Design review of a minibinder against a DUF2384 domain-containing protein

A tryptophan on a beta strand was the most distinctive residue of the site, which also held aliphatic and charged side chains and a glycine-rich loop. The target was a DUF2384 domain-containing protein from Desulfovibrionales, and the binder was a helical design of 86 residues. All structures and binding outcomes here were computed, not measured.

Target sequence: MENVTAELEAFVSGWDSCDAKAAFLLFRQTLETVNGVNLDFKARPGITYSLRGAHPAQQGRDLFALIDVIDDDPEQRWLSVCFYDDLVSDEQELGDWVPGGLMGEDARCFNVDEADEELVAYVVERIREAGAGAAK

Starting binder: DDDEPLFGKEDGDLLPFIYNVLKRKAKKVENFDEEDIEEAREILEDVMEQLIAAGLADILTKKVIKKMLKILFGIMKKLKEERKNQ

Predicted starting complex, target first:
């Protein structure tokens, strides 16, 4: 927590430019626009680099959005963006239902691994939706 | 029971990683047939080895391994259905 920005910036600076990195940076920027958001960053090299958004109004939940950079192959990273299933409406059914996926509660997760502007914009809106729900 | 946490507080967000990697590995299997159990076992072992190599061996309890298997077979079933419709 004390060095969240420093750890995040070190990770970003060491990550070569690619579509997944561009999407990650847009998702980070979107999280930062959620009024009152608290960011947390957890590095698990070889597994995930996790950027988490939380809101102090949440009760019993430590996050509203989990942006995972999947790092099982550092040369071919991709993203999994997850929300509690009740915080987002996935009308286009683009996400995966992951039962018990977040702290024992059901998750809705979106995979972003290449330049799909429509999918990226869809996920940006889900981040905003989840942030608004968390702030209530 | 089903309500018990699979992971400690620090690792409660690892299931999406596990799900995604199992899914990606299952997608690489061209044919699912009578040997689905062997293919599932190989995929599970690969992911378990990745977690162990990353220092996460402690999360691989019997409960977590059973959940990974349930997830993997669910993914394989969906892929088989999708391939039949193509």
């Amino acid at each position: 927590m004390e060095n969240v920005t420093a750890e995040l910036e070190a990770f970003v600076s060491g990550w070569d430019s690619c579509d997944a990195k561009a999407a990650f940076l847009l998702f980070r920027q979107t999280l930062e626009t959620v009024n009152g958001v608290n960011l947390d960053f957890k590095a698990r090299p070889g597994i995930t680099y996790s950027l988490r958004g939380a809101h102090p109004a949440q009760q019993g939940r430590d996050l509203f959005a989990l942006i995972d950079v999947i790092d099982d192959d550092p040369e071919q990273r991709w993203l999994s963006v997850c929300f509690y299933d009740d915080l987002v409406s996935d009308e286009q059914e683009l996400g995966d239902w992951v039962p018990g996926g977040l702290m024992g509660e059901d998750a809705r997760c979106f995979n972003v691994d290449e330049a799909d502007e429509e999918l990226v914009a869809y996920v940006v809106e889900r981040i905003r939706e989840a942030g608004a729900g968390a702030a209530k | 029971d089903d309500d018990e946490p699979l992971f400690g507080k620090e690792d409660g967000d690892l299931l999406p990683f596990i799900y995604n990697v199992l899914k990606r590995k299952a997608k690489k299997v061209e044919n699912f047939d009578e040997e689905d159990i062997e293919e599932a076992r190989e995929i599970l072992e690969d992911v378990m080895e990745q977690l162990i190599a990353a220092g996460l061996a402690d999360i691989l309890t019997k409960k977590v391994i059973k959940k990974m298997l349930k997830i993997l077979f669910g993914i394989m079933k969906k892929l088989k259905e999708e391939r039949k419709n193509q």

The binder's first helix supplied most of the starting interface. Its N20 and R24 lay against that tryptophan, target W78, its F17 against target I47, T48 and I70, and its Y19 against target D96 and V98. Its acidic E10, D11 and D13 faced target K42, R44 and R52. Each step changed binder positions in the parent, the best design up to that point.

Step 1. Changing L to S at position 15 and Y to F at position 19 made the binder far inferior to the parent in predicted binding. Binder L15 had rested on target G101, and Y19 on target D96 and V98. The variant could not be placed reliably, so the loss of nonpolar bulk and the loss of a hydroxyl both remained possible causes.

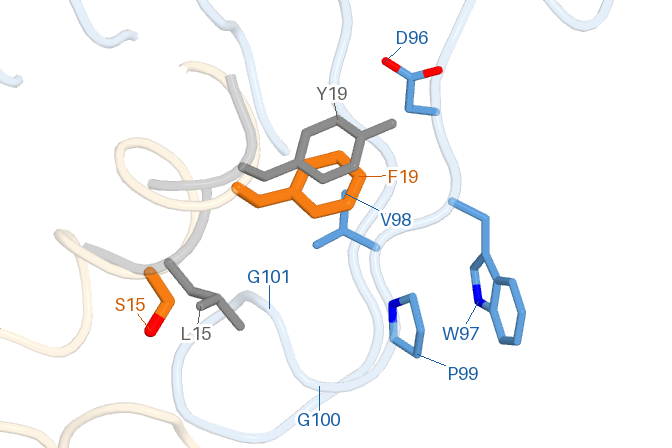
Y to F at position 19 and L to S at position 15 near target D96, V98 and G101, with old side chains gray, new ones orange and target residues blue. Here and below, any dashes link polar atoms that lie close in one sampled model; the text goes by what most predictions agree on, which may be fewer bonds.

Step 2. With N to S at position 20 and L to E at position 51, computed affinity declined sharply relative to the parent. Binder N20 had touched target W78 and hydrogen-bonded to target S80, while binder L51 grazed target I47. No dependable bound structure emerged, though a carboxylate would plausibly be a poor neighbour for that isoleucine.

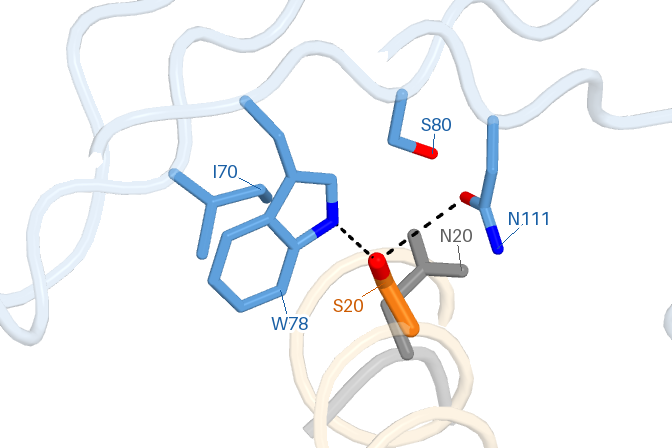
N to S at position 20, with target I70, W78, S80 and N111.

Step 3. The predicted effect of K to E at position 9, G to M at position 12, L to H at position 15 and F to I at position 17 was to weaken binding greatly. Removing the binder's F17 ring may have left target I47, T48 and I70 poorly covered. The other changes all faced the target's glycine-rich loop, however, and without a trustworthy complex none could be singled out.

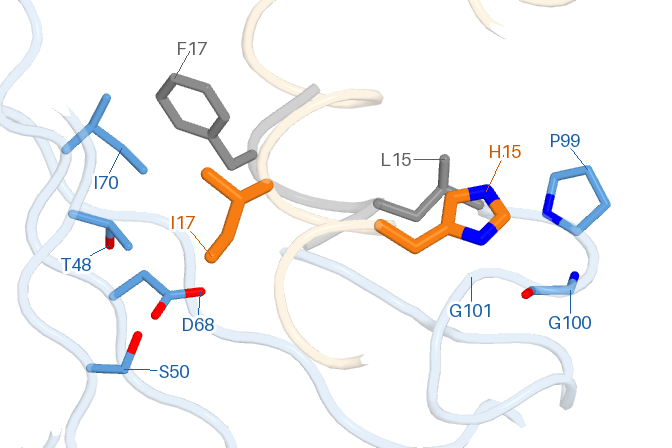
F to I at position 17 and L to H at position 15, with target T48, I70 and G101.

Step 4. With D to N at position 11, L to F at position 15, N to H at position 20 and K to Q at position 23, binding was expected to be compromised. Binder F15 reached target V98, and binder H20 traded target W78 for C109 and N111. The neutral amides at 11 and 23 gave up salt bridges to target R44 and D96, and new hydrogen bonds from binder H20 and Q23 apparently did not compensate.

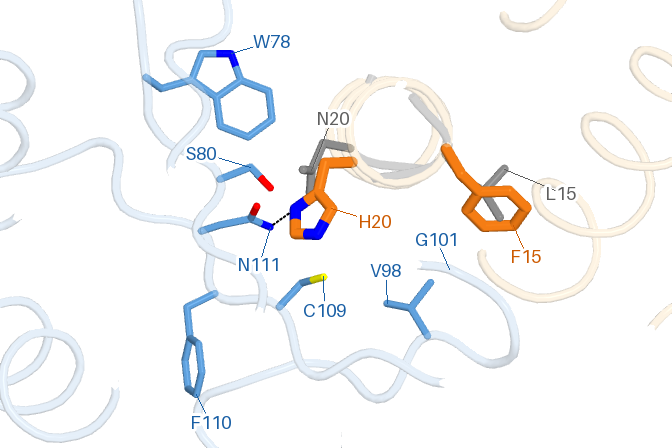
N to H at position 20 and L to F at position 15, with target W78, S80, V98 and N111.

Step 5. The variant with D to K at position 13 and F to Y at position 17 was predicted to bind about as strongly as the parent, which was retained. Binder D13 had paired with target R44 and R52. The lysine sat near the like charge of R52 but found target D62 and L63, while binder E10 paired with R52, perhaps offsetting the loss. Binder Y17 kept the phenylalanine's partners.

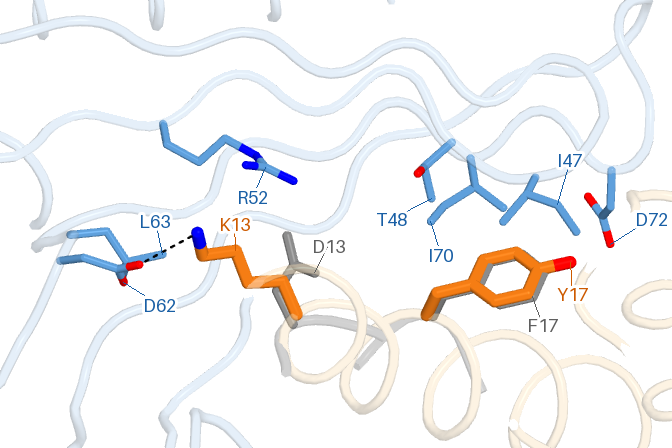
D to K at position 13 and F to Y at position 17, with target I47, R52, D62 and I70.

Step 6. On its own, L to F at position 15 made the binder inferior to the parent in modelled binding. The ring extended the leucine's contact with target G101 to V98 and G100, but the backbone hydrogen bond between binder G12 and target M103 disappeared. The bulkier side chain may have disturbed the fit against this loop even while touching more of it.

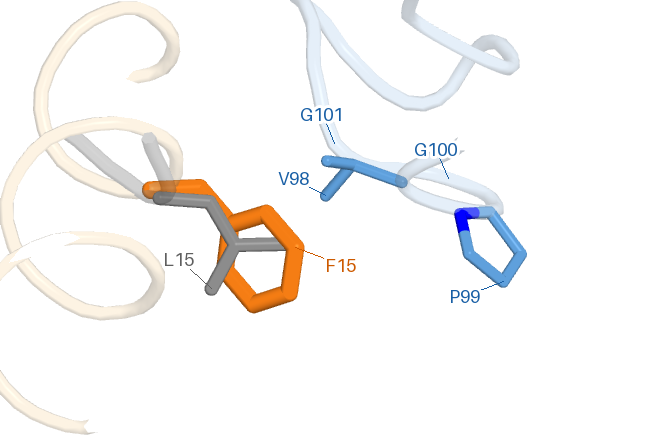
L to F at position 15, with target V98, P99, G100 and G101.

Step 7. Computed affinity fell far below the parent's after D to L at position 11, L to V at position 15, R to V at position 24 and L to S at position 56. These removed the charges that had paired with target R44 and D113, along with leucines that had met target G101 and I47. The variant's placement was too uncertain to show which loss mattered.

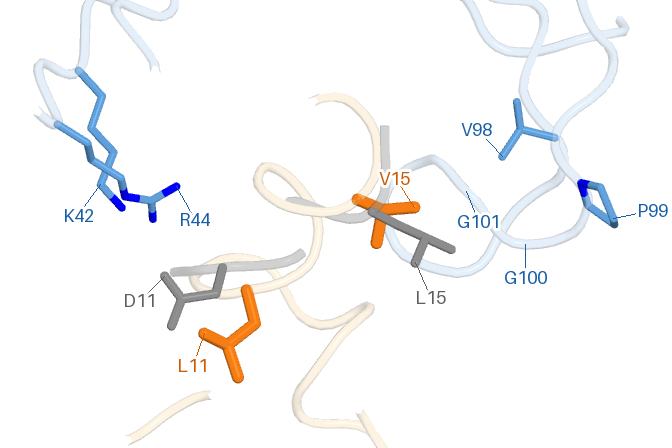
L to V at position 15 and D to L at position 11, with target R44, V98 and G101.

Step 8. What V to L at position 21, A to V at position 54, L to D at position 56 and K to R at position 67 did to predicted binding was weaken it severely. Binder A54 and L56 had both leaned on target I47, so crowding or a new charge there may have been responsible. No reliable complex was available to check this, and the starting design remained the parent.

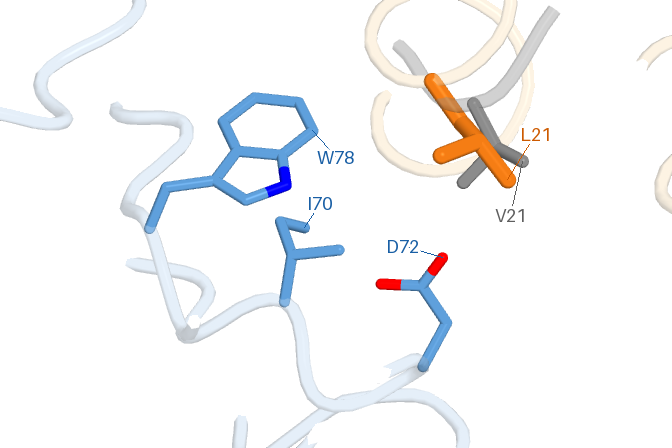
V to L at position 21, with target I70, D72 and W78.

Step 9. The variant with N to A at position 20 and L to F at position 51 was predicted to bind more strongly, and became the parent. Binder A20 stayed against target W78 without the asparagine's hydrogen bond to target S80. Binder F51 settled on target I47, which L51 had only brushed, while binder L56 lost that contact. Better nonpolar packing was a plausible reason, though neither change was tested alone.

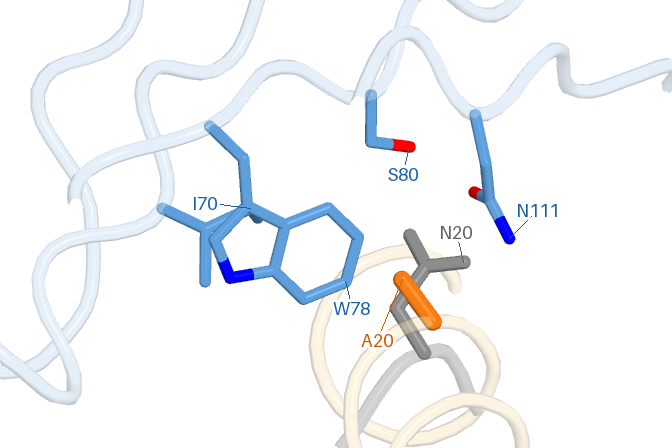
N to A at position 20, with target I70, W78, S80 and N111.

Step 10. Changing Q to I at position 50 made the binder superior to the parent in predicted binding, and was carried forward. On the binder's second helix, the glutamine had scarcely reached target I47 and D72. The isoleucine lay against D72, and binder L56 returned to I47. A less flexible, nonpolar side chain seemed to fit this edge better, even beside an acidic residue.

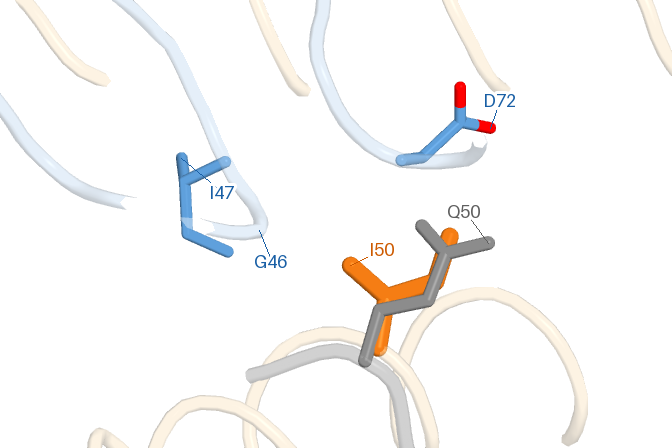
Q to I at position 50, with target G46, I47 and D72.

Step 11. With L to Y at position 14 and P to S at position 16, computed affinity declined steeply. Binder Y14 did not hold the leucine's contact with target R44. Binder P16 had nestled among target L66, C82, G101 and C109, whereas serine kept only G101. Its hydrogen bond to that backbone may have been poor compensation for the lost nonpolar packing.

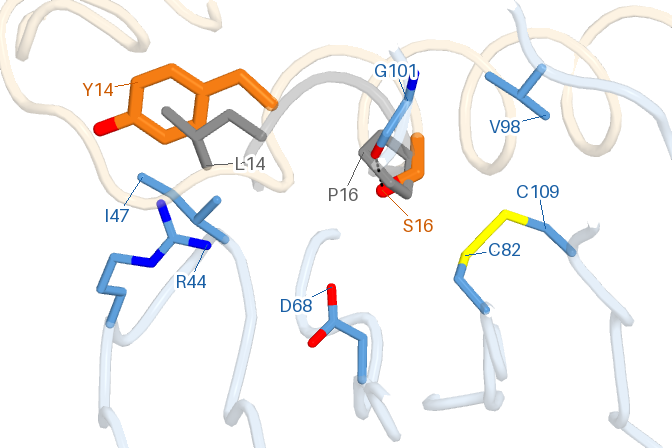
P to S at position 16 and L to Y at position 14, with target R44, C82, G101 and C109.

Step 12. Together, L to I at position 15, P to Y at position 16, R to L at position 24 and A to K at position 54 greatly weakened modelled binding. Binder Y16 added hydrogen bonds to the target's glycine-rich loop, and binder K54 paired with target D72. However, the salt bridge to target D113 went, and binder I50 and F51 lost their packing. The larger residues may have made their contacts by displacing the second helix.

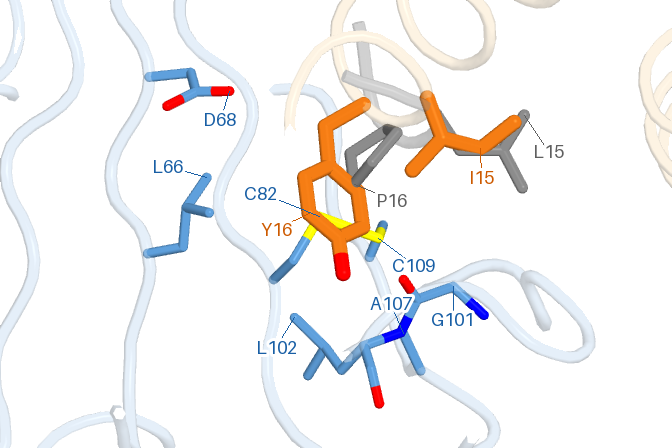
P to Y at position 16 and L to I at position 15, with target L66, C82, G101 and L102.

Step 13. With D to N at position 1, D to E at position 11, G to L at position 12 and K to E at position 78, binding was expected to improve, and all four entered the parent. Binder L12 replaced glycine's backbone hydrogen bond to target M103 with packing against that methionine. Binder E11 lost the aspartate's salt bridge to target R44, and positions 1 and 78 had no lasting target contact before or after. Leucine, being nonpolar and better suited to a helix than glycine, was a plausible contributor but was not isolated.

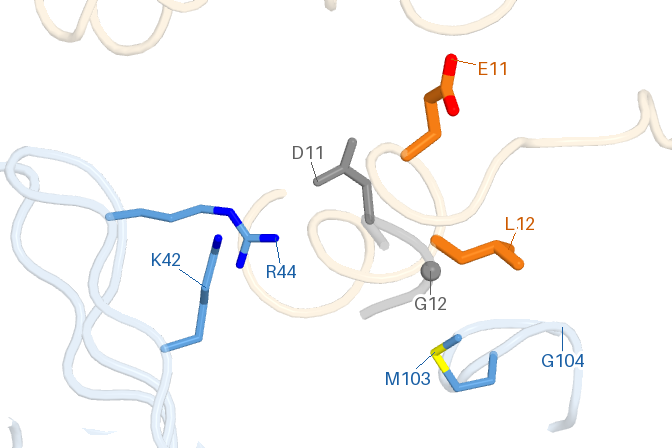
G to L at position 12 and D to E at position 11, with target K42, R44 and M103.

Step 14. The variant with R to N at position 24 was predicted to bind about as strongly as the parent, and was not adopted. Asparagine still lay against target W78 and replaced the salt bridge to target D113 with a hydrogen bond. Binder K27 took up the charge pairing with D113, which may explain the tolerance.

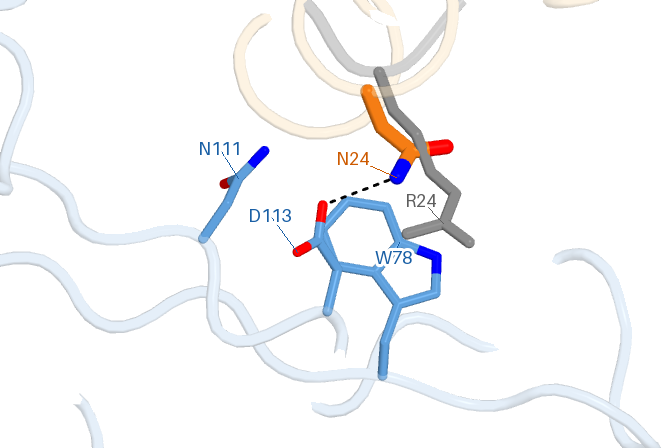
R to N at position 24, with target W78, N111 and D113.

Step 15. Changing L to F at position 12, L to Y at position 14, F to Y at position 17 and A to I at position 54 left the binder far inferior in predicted binding. The new rings kept their predecessors' partners, and binder I54 still met target I47, though no longer G46. As in step 12, binder I50 and F51 came away from the target, suggesting that position 54 had little room to spare.

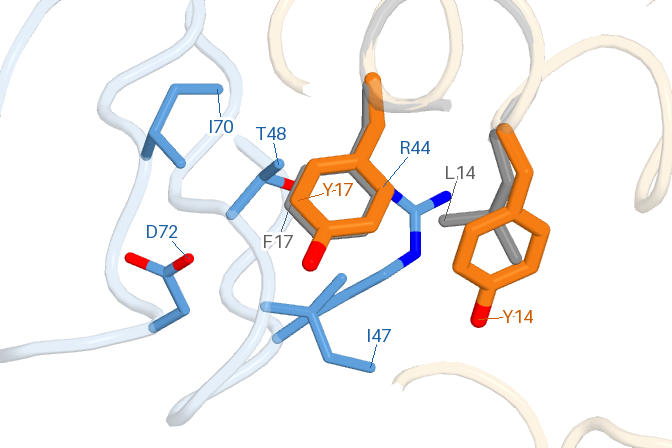
F to Y at position 17 and L to Y at position 14, with target R44, I47, T48 and I70.

Step 16. After A to G at position 20 and L to V at position 56, computed affinity dropped far below the parent's. Binder A20 and L56 had sat against target W78 and I47 respectively, and their smaller replacements hardly reached them. Loss of this packing was a likely cause, and glycine may also have loosened the helix.

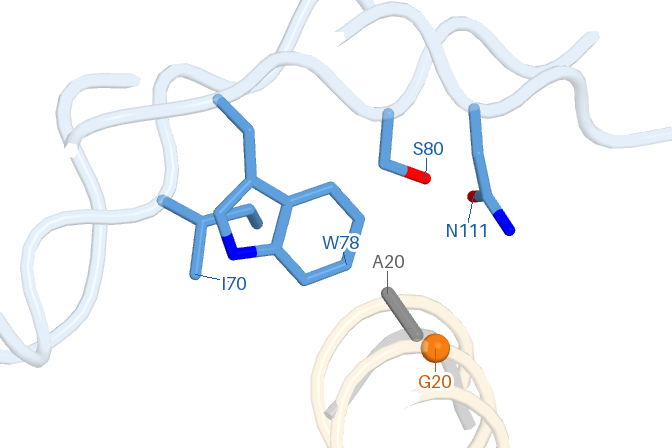
A to G at position 20, with target I70, W78, S80 and N111.

Step 17. The modelled effect of L to W at position 12, D to W at position 13, P to Q at position 16 and L to F at position 56 was much weaker binding. Binder W12 spread from target M103 onto L63, L66 and L102, and binder F56 stayed on target I47. Binder W13, however, forfeited the salt bridges to target R44 and R52, and binder Q16 met target C82 instead of L66. The added aromatic surface apparently could not offset these disruptions.

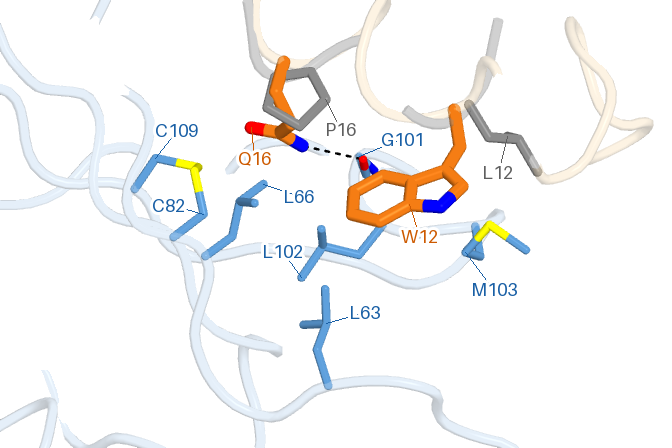
P to Q at position 16 and L to W at position 12, with target L63, L66, C82 and M103.

Step 18. With D to E at position 13 and K to Y at position 67, binding was expected to be essentially untouched, and the parent stood. Binder E13 preserved the salt bridges to target R44 and R52 and also touched target M103. On the third helix, binder Y67 hydrogen-bonded to the backbone of target P99, whereas the lysine had lacked a stable partner. The contacts did not explain why these additions brought no gain.

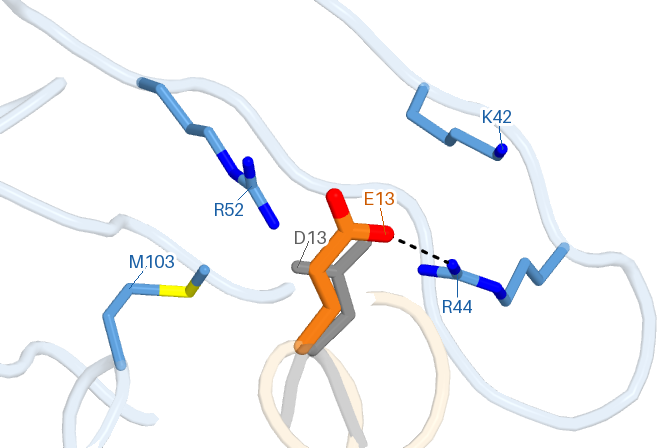
D to E at position 13, with target K42, R44, R52 and M103.

The best design was the one from step 13, which also carried the changes of steps 9 and 10. It was predicted to bind far better than the start, with a confidently modelled interface.

Final binder: NDDEPLFGKEELDLLPFIYAVLKRKAKKVENFDEEDIEEAREILEDVMEIFIAAGLADILTKKVIKKMLKILFGIMKELKEERKNQ

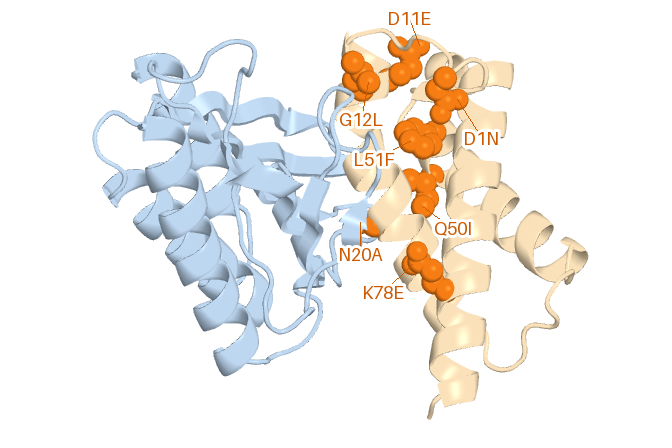
The whole final complex, with the target pale blue, the binder pale orange and side chains that differ from the start as orange spheres.

The predictions favored a first helix with leucine at 12 against target M103, leucine at 14 along target R44, proline at 16 on target L66, and an aromatic ring at 17 over target I47, T48 and I70. Further along, the best design had tyrosine at 19 on target D96 and V98, and alanine at 20 against target W78. Beyond that helix, they favored nonpolar residues around target I47 and D72: isoleucine at 50, the only gain traced to a single change, with phenylalanine at 51, a small alanine at 54 and leucine at 56.

Complementary charges completed the modelled interface, with binder acids at 10 and 13 facing the target's R44 and R52 patch, lysine at 23 facing target D96, and arginine at 24 facing target D113. Positions 13 and 24 tolerated polar substitutes when the charge pairing survived or passed to a neighbour.

The predictions disfavored phenylalanine at 15. They also went against designs that replaced proline at 16 or leucine at 56, enlarged 54, or put tyrosine at 14, glycine at 20 or an acid near target I47, although each of these came with other changes. Added contacts alone were a poor guide to predicted binding, especially when existing packing was lost along the way.